# Interface mutations in a minibinder against D-aminoacyl-tRNA deacylase

A methionine on an accessible strand distinguished this site on D-aminoacyl-tRNA deacylase from Pectobacterium carotovorum subsp. carotovorum, offering both a backbone for hydrogen bonding and a nonpolar side chain for packing.

Target sequence: MIALIQRVSSASVTVEGKVIGEIDKGLLILLGVEQGDDEQKATRLCERVLGYRIFGDDDGKMNLNVRQAGGNVLVVSQFTLVADTQRGMRPGFSRGAHPSEADRLYQYFVGQCREQGVHTETGQFAADMKVALVNDGPVTFWLQT

Starting 82-residue minibinder: GAEDIDLRRLRVEPKDGSIVGTSRLALIPPDDRWSLTLTFSRRPSPSAPLRQIIVMLSGATEEELAEKFARVLDEYGLRAVR

This is the structural model for those sequences.
């Protein structure tokens, strides 16, 4: 399971001209569900994402995770993450899960974020989506289980 | 026209030069569906912070996806380049 995370000062998702999810400070999480993923991988990935120390402390050092920084998360499914999305960067990329399994594990991942006490906004699985963000950094990481 | 575009190899650029950065297209057909992600950056105004826009589209056919993509390009004042 793949999470491409970006530190944002704001992010939103629009579907059919309506904003359906929106955060201020926090993480945009682009989630790719791979063939063979399961809840254990989703739980582990959620722990790694929410515990990832990429927010500045009082000294300006990246020592805080999103929870400690008081940030929120916007979780958007991105099927294209699990395939070769860029030439020559990642040959032999794993195939994505079937849509029904991808949706189930996407919802499970979102549930795990909420169980960890983080305000969690979402896109709409398999919809045409427009995500707008202001990158806070840039600070971008690829996390995978 | 847009019907002849291979979506797997396109880059996008501004028609009027107001958009900052380049976007990369990726086309991956999962389970006989066509999916496309377009990423680009722009300033809504000269004094506004740079925004990243990520557009995610899907279609049952490549033709349906190409039509959606053409509408998105027109909406944002972008053109596809080979």
């Amino acid at each position: 399971m793949i999470a491409l995370i970006q530190r944002v000062s704001s992010a939103s998702v629009t579907v059919e001209g309506k904003v359906i999810g929106e955060i201020d400070k926090g993480l945009l999480i682009l989630l790719g569900v791979e063939q063979g993923d399961d809840e254990q991988k989703a739980t582990r990935l959620c722990e790694r994402v929410l515990g990832y120390r990429i927010f500045g402390d009082d000294d300006g050092k990246m020592n805080l995770n999103v929870r400690q920084a008081g940030g929120n998360v916007l979780v958007v499914s991105q099927f294209t993450l699990v395939a070769d999305t860029q030439r020559g960067m990642r040959p032999g990329f794993s195939r994505g899960a079937h849509p029904s399994e991808a949706d189930r594990l996407y919802q499970y991942f979102v549930g795990q974020c909420r169980e960890q006490g983080v305000h969690t906004e979402t896109g709409q699985f398999a919809a045409d989506m427009k995500v707008a963000l202001v990158n806070d950094g840039p600070v971008t990481f690829w996390l995978q289980t | 026209g847009a019907e002849d575009i291979d979506l797997r190899r396109l880059r996008v650029e501004p028609k009027d030069g107001s958009i900052v950065g380049t976007s990369r297209l990726a086309l991956i057909p999962p389970d006989d569906r066509w999916s496309l992600t377009l990423t680009f950056s722009r300033r809504p105004s000269p004094s506004a912070p740079l925004r990243q826009i990520i557009v995610m589209l899907s279609g049952a056919t490549e033709e349906e996806l190409a039509e959606k993509f053409a509408r998105v390009l027109d909406e944002y004042g972008l053109r596809a380049v080979r």

The binder's fourth strand initially paired with the backbone of target M129, V131 and L133. Each candidate was made from, and compared with, the best design so far. All structures and outcomes were model predictions, untested by experiment.

## The paired strands and neighboring helix

Candidate 1, R24A with M56L, was classified as affinity-enhancing in the prediction. Binder L56 kept the methionine's contacts with target Q78 and M129, including the backbone bond, but no longer reached V76. On the second strand, A24 gave up a marginal contact with target Q86, while L27 gained target T80 and A83. Leucine may have fitted more compactly, although neither mutation was tested alone. Both were carried forward.

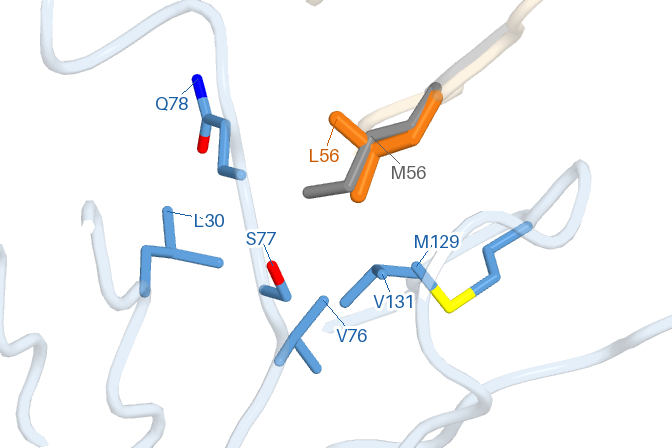
M56L beside target V76, Q78 and M129, with the old side chain gray, the new one orange and target residues blue. Dashes in these pictures mark polar contacts in a single prediction; the text counts only contacts that most of the models share.

Once L56F and S58A were introduced in candidate 2, binding was expected to decrease. The phenylalanine additionally reached target L30, V76 and V131. Alanine, lacking serine's hydroxyl, lost a hydrogen bond to the backbone of target A126, which may have outweighed the extra packing.

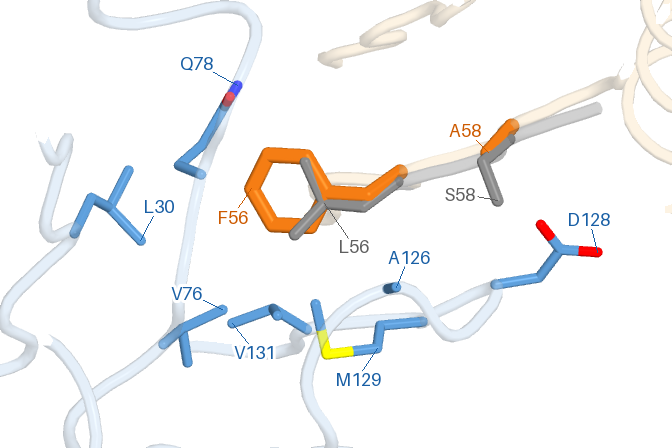
L56F and S58A with target L30, V76, A126 and M129.

Candidate 3, R51E with L56F, seemed to leave predicted affinity where it was. Binder residue 51 still lay against target A132 despite its reversed charge, and F56 made the same broad contacts as before. This suggested, without isolating it, that S58A had been the liability in candidate 2.

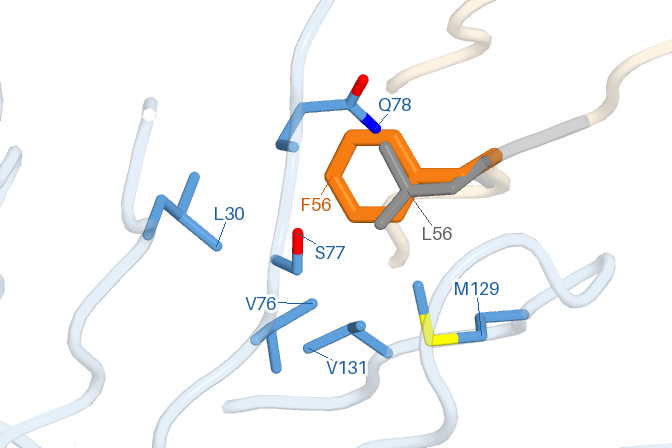
L56F among target L30, V76, Q78, M129 and V131.

Following V55W in candidate 4, modelled binding was unaltered. The tryptophan added target M129 to valine's contact with K130, but the salt bridge between binder E75 and target K130 disappeared. Gain and loss may have cancelled.

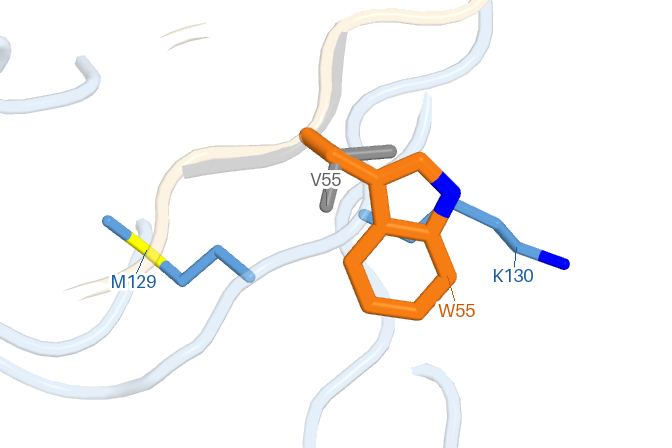
V55W next to target M129 and K130.

Candidate 5, I54V with L56N, was predicted to be affinity-reducing. Both positions kept their backbone bonds, but the shorter V54 lost its packing against target L133. N56 still met target Q78 and M129, placing a polar amide in largely nonpolar surroundings. Either change could have carried the cost.

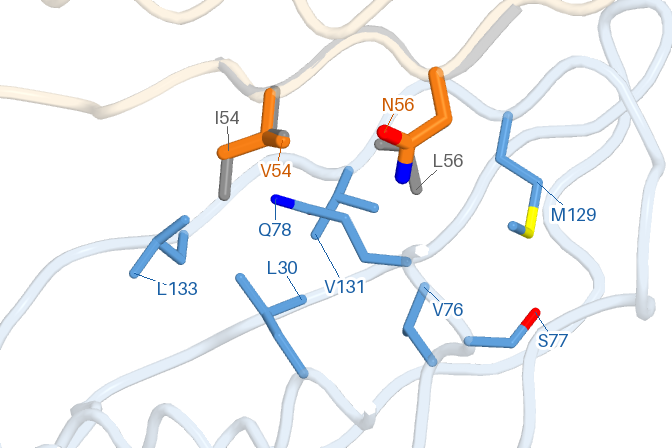
I54V and L56N with target Q78, M129, V131 and L133.

With R51Y and K68A in candidate 6, binding was expected to fall below that of the best design so far. Tyrosine preserved the contact with target A132, whereas alanine on the binder's helix removed both packing and a salt bridge with target D128. The missing charge pair was a plausible cause, though not separately tested.

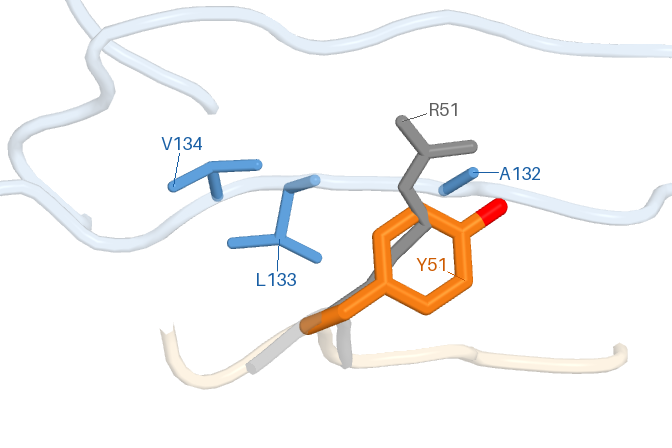
R51Y alongside target A132, L133 and V134.

## Around target F79 and across the sheet

It appeared that R8N with P30Y, candidate 7, left computed affinity unchanged. Binder loop residue 8 had no stable target contact in either form. P30 had only grazed target S94, whereas Y30 lay against G92, F93 and S94 and hydrogen-bonded to their backbone. The contacts did not explain why this brought no benefit.

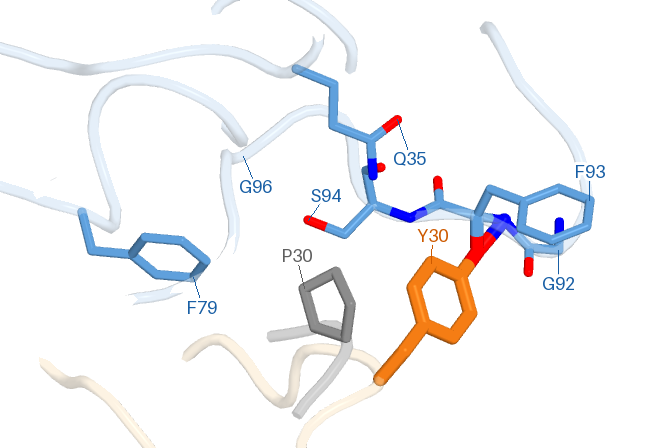
P30Y near target F79, G92, F93 and S94.

Following S35H in candidate 8, predicted binding was slightly enhanced. This position on the binder's third strand touched target F79 before and after, and the imidazole ring probably offered the phenyl ring a broader surface than serine had. The mutation was carried forward.

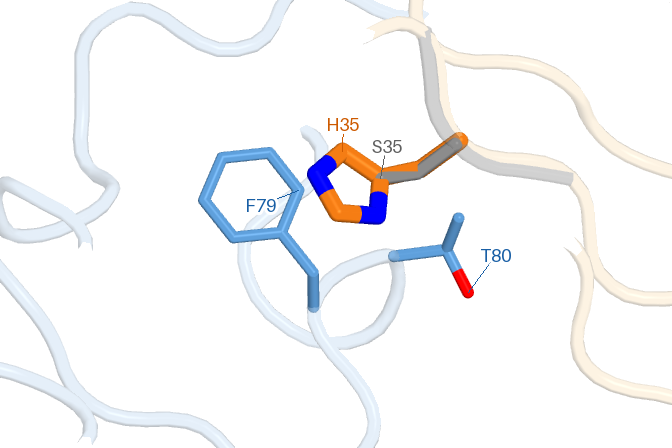
S35H beside target F79 and T80.

Candidate 9, L27V, was classified as affinity-neutral in the prediction. Valine retained target F79 and T80 but fell short of A83 and G92, which leucine had reached. A new contact between binder P29 and target F79 may have compensated.

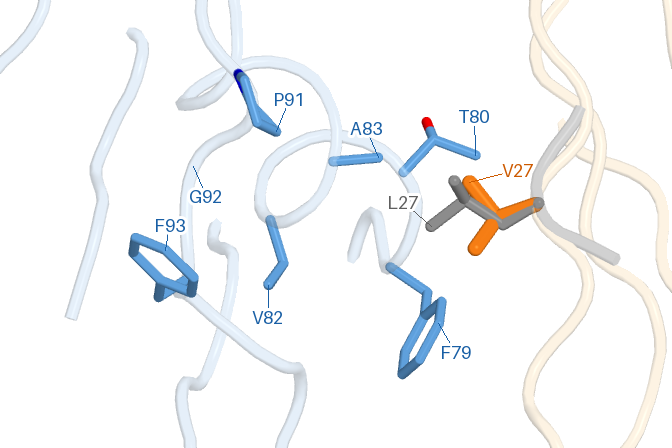
L27V with target F79, T80, A83 and G92.

Once H35A and L56M were combined in candidate 10, binding was expected to weaken. Binder A35 touched target F93 instead of F79, and binder L27 also lost F79. The restored methionine regained target V76. Poorer coverage of F79 may have been responsible, but a contribution from position 56 could not be excluded.

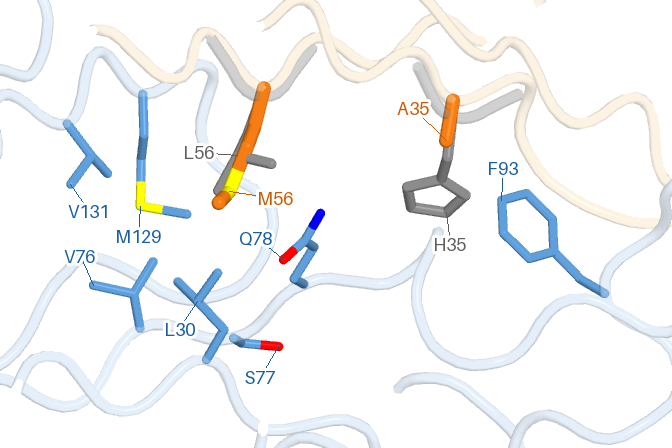
H35A and L56M with target V76, Q78, F93 and M129.

Candidate 11, P29D with I53V, seemed to leave predicted affinity higher. Binder residue 29 exchanged target F93 for F79 and P99, and the adjacent P30 settled against target F79, A97 and H98. The smaller V53 lost target A132 and only brushed V131. Removing a proline's backbone constraint may have let the loop reseat, although the mutations were not separated. Both were carried forward.

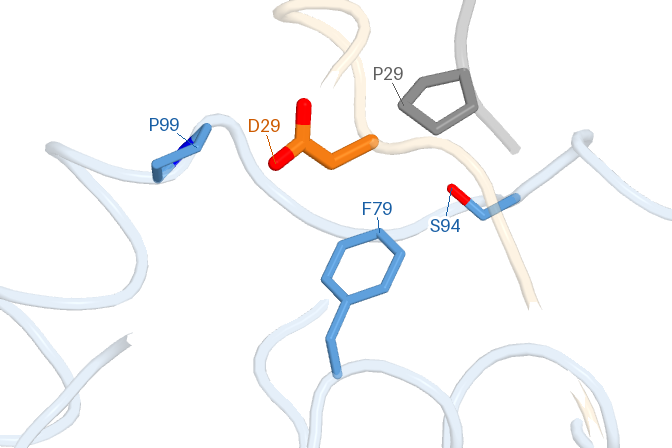
P29D near target F79, S94 and P99, with the old binder superposed on the new pose.

## The binder's second strand and the ends of the fourth

Following L27V and P49W in candidate 12, computed binding was unchanged. Valine kept leucine's contacts with target F79, T80 and A83. In the loop before the fourth strand, tryptophan lost proline's contact with target V134 and found no lasting partner, suggesting that this contact was dispensable or offset by new backbone bonds to target M89 and R90.

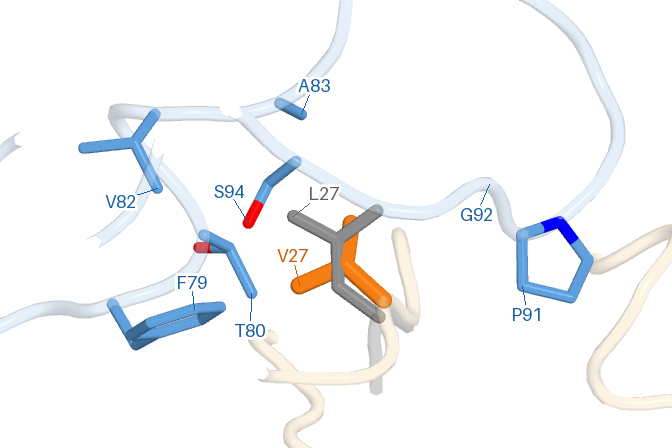
L27V facing target F79, T80 and A83.

Candidate 13, L27S with V55Y, was predicted to be affinity-neutral. Serine only skimmed the target F79, T80 and A83 patch that leucine had covered, while Y55, like valine, rested against target K130. That lysine lost its salt bridge to binder E75 but gained a hydrogen bond from binder Y76. Why the reduced packing was tolerated remained unclear.

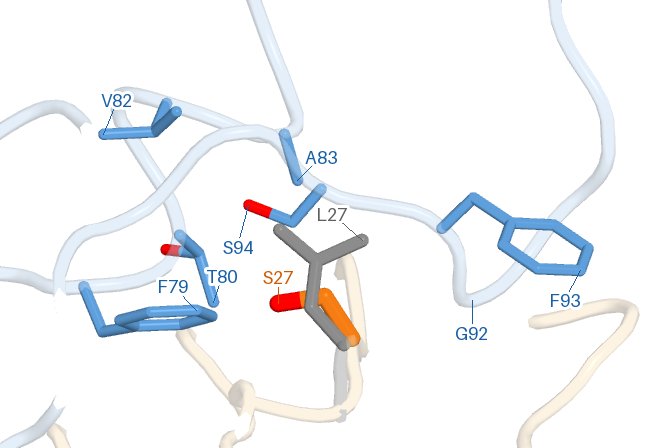
L27S with target F79, T80, A83 and G92.

With L27W alone in candidate 14, binding was expected to decrease. Tryptophan kept target F79 and T80 but lost A83. Binder D29 also lost target F79 and P99, and binder P30 lost F79, so the bulky indole probably displaced the neighboring loop.

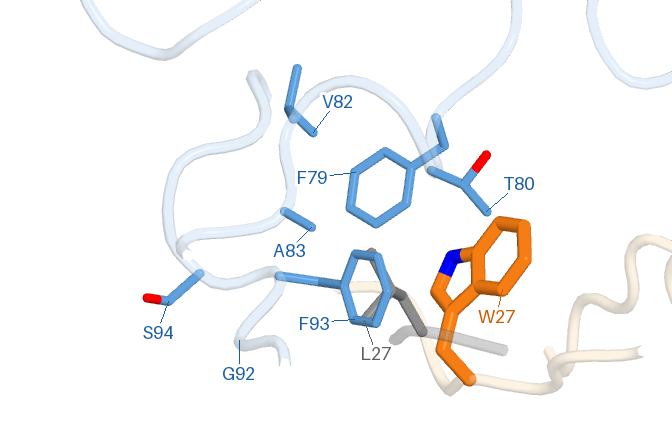
L27W near target F79, T80, A83 and F93.

It appeared that R8F with R51F, candidate 15, left modelled affinity lower. F8 lost arginine's glancing contact with target P91, while F51 lay more fully against target A132 and L133. These contacts did not account for the decline, though replacing charged residues with potentially exposed hydrophobic rings may have been unfavorable.

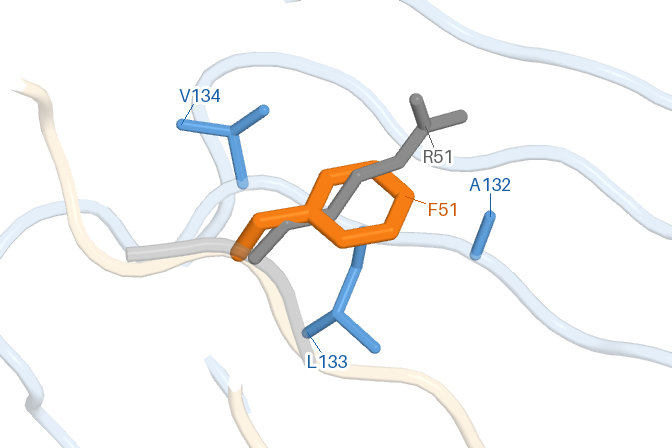
R51F alongside target A132, L133 and V134.

Following L27I and G59A in candidate 16, predicted binding was unaltered. Isoleucine covered target F79, T80 and A83 as leucine had, consistent with their similar size and chemistry. Binder residue 59, on the fourth strand, made no persistent target contact before or after.

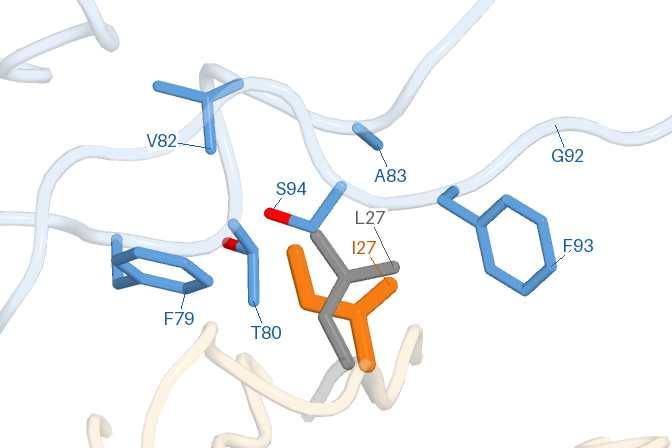
L27I beside target F79, T80 and A83.

Candidate 17, Q52N with Y76E, was classified as affinity-neutral in the prediction. The shorter N52 kept its backbone pairing with target L133 but lost the hydrogen bond to Q6. On the binder's helix, E76 replaced tyrosine's packing against target K130 with a salt bridge while E75 lost its own, apparently trading one charge pair for another.

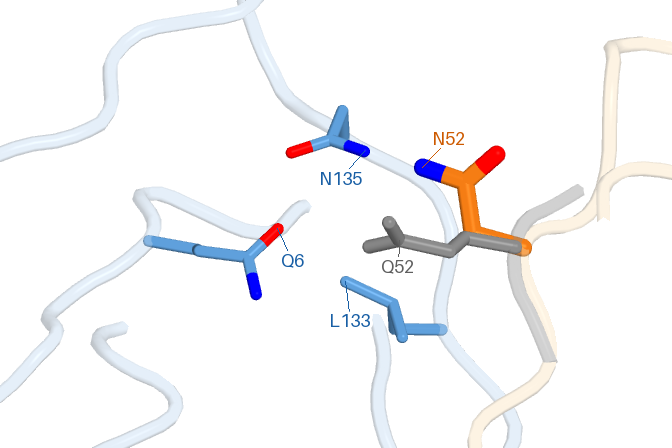
Q52N with target Q6, L133 and N135.

## The whole interface

The best design overall was candidate 11, which carried R24A, P29D, S35H, I53V and M56L. It was predicted to bind far better than the starting design, with a confidently modelled interface.

Final sequence: GAEDIDLRRLRVEPKDGSIVGTSALALIDPDDRWHLTLTFSRRPSPSAPLRQVIVLLSGATEEELAEKFARVLDEYGLRAVR

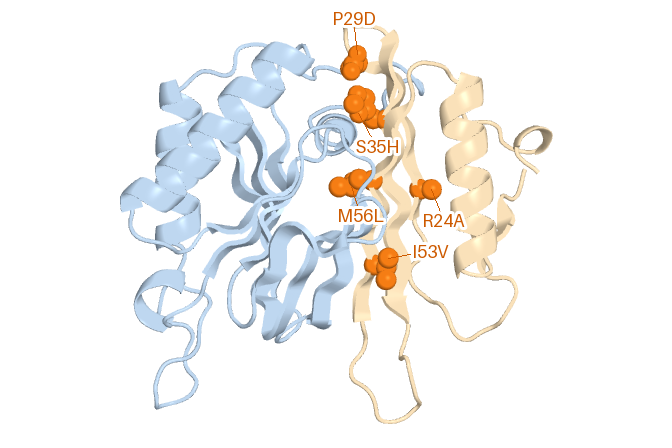
The final complex, with the target pale blue, the binder pale orange and side chains that differ from the start as orange spheres.

The predictions favored a binder strand paired through positions 52, 54 and 56 with target L133, V131 and M129. The preferred side chains were aliphatic at I54 and L56, with a hydroxyl at S58 for the backbone of target A126 and a positive charge at K68 for target D128. Candidates that shortened I54, made position 56 polar, or removed that hydroxyl or charge fared worse, although all of this evidence came from paired mutations. Target K130 accepted several arrangements of binder partners.

Around target F79, the predictions favored histidine at binder position 35 and the close approach of D29 and P30, which arose when P29D accompanied I53V. Position 27 tolerated leucine, isoleucine, valine and, alongside V55Y, serine, but tryptophan was a residue to avoid. More generally, no candidate that added phenylalanine, tyrosine or tryptophan improved predicted binding, even when it widened the contacts. The predictions favored moderately sized side chains that preserved both the strand pairing and the loop's fit against target F79.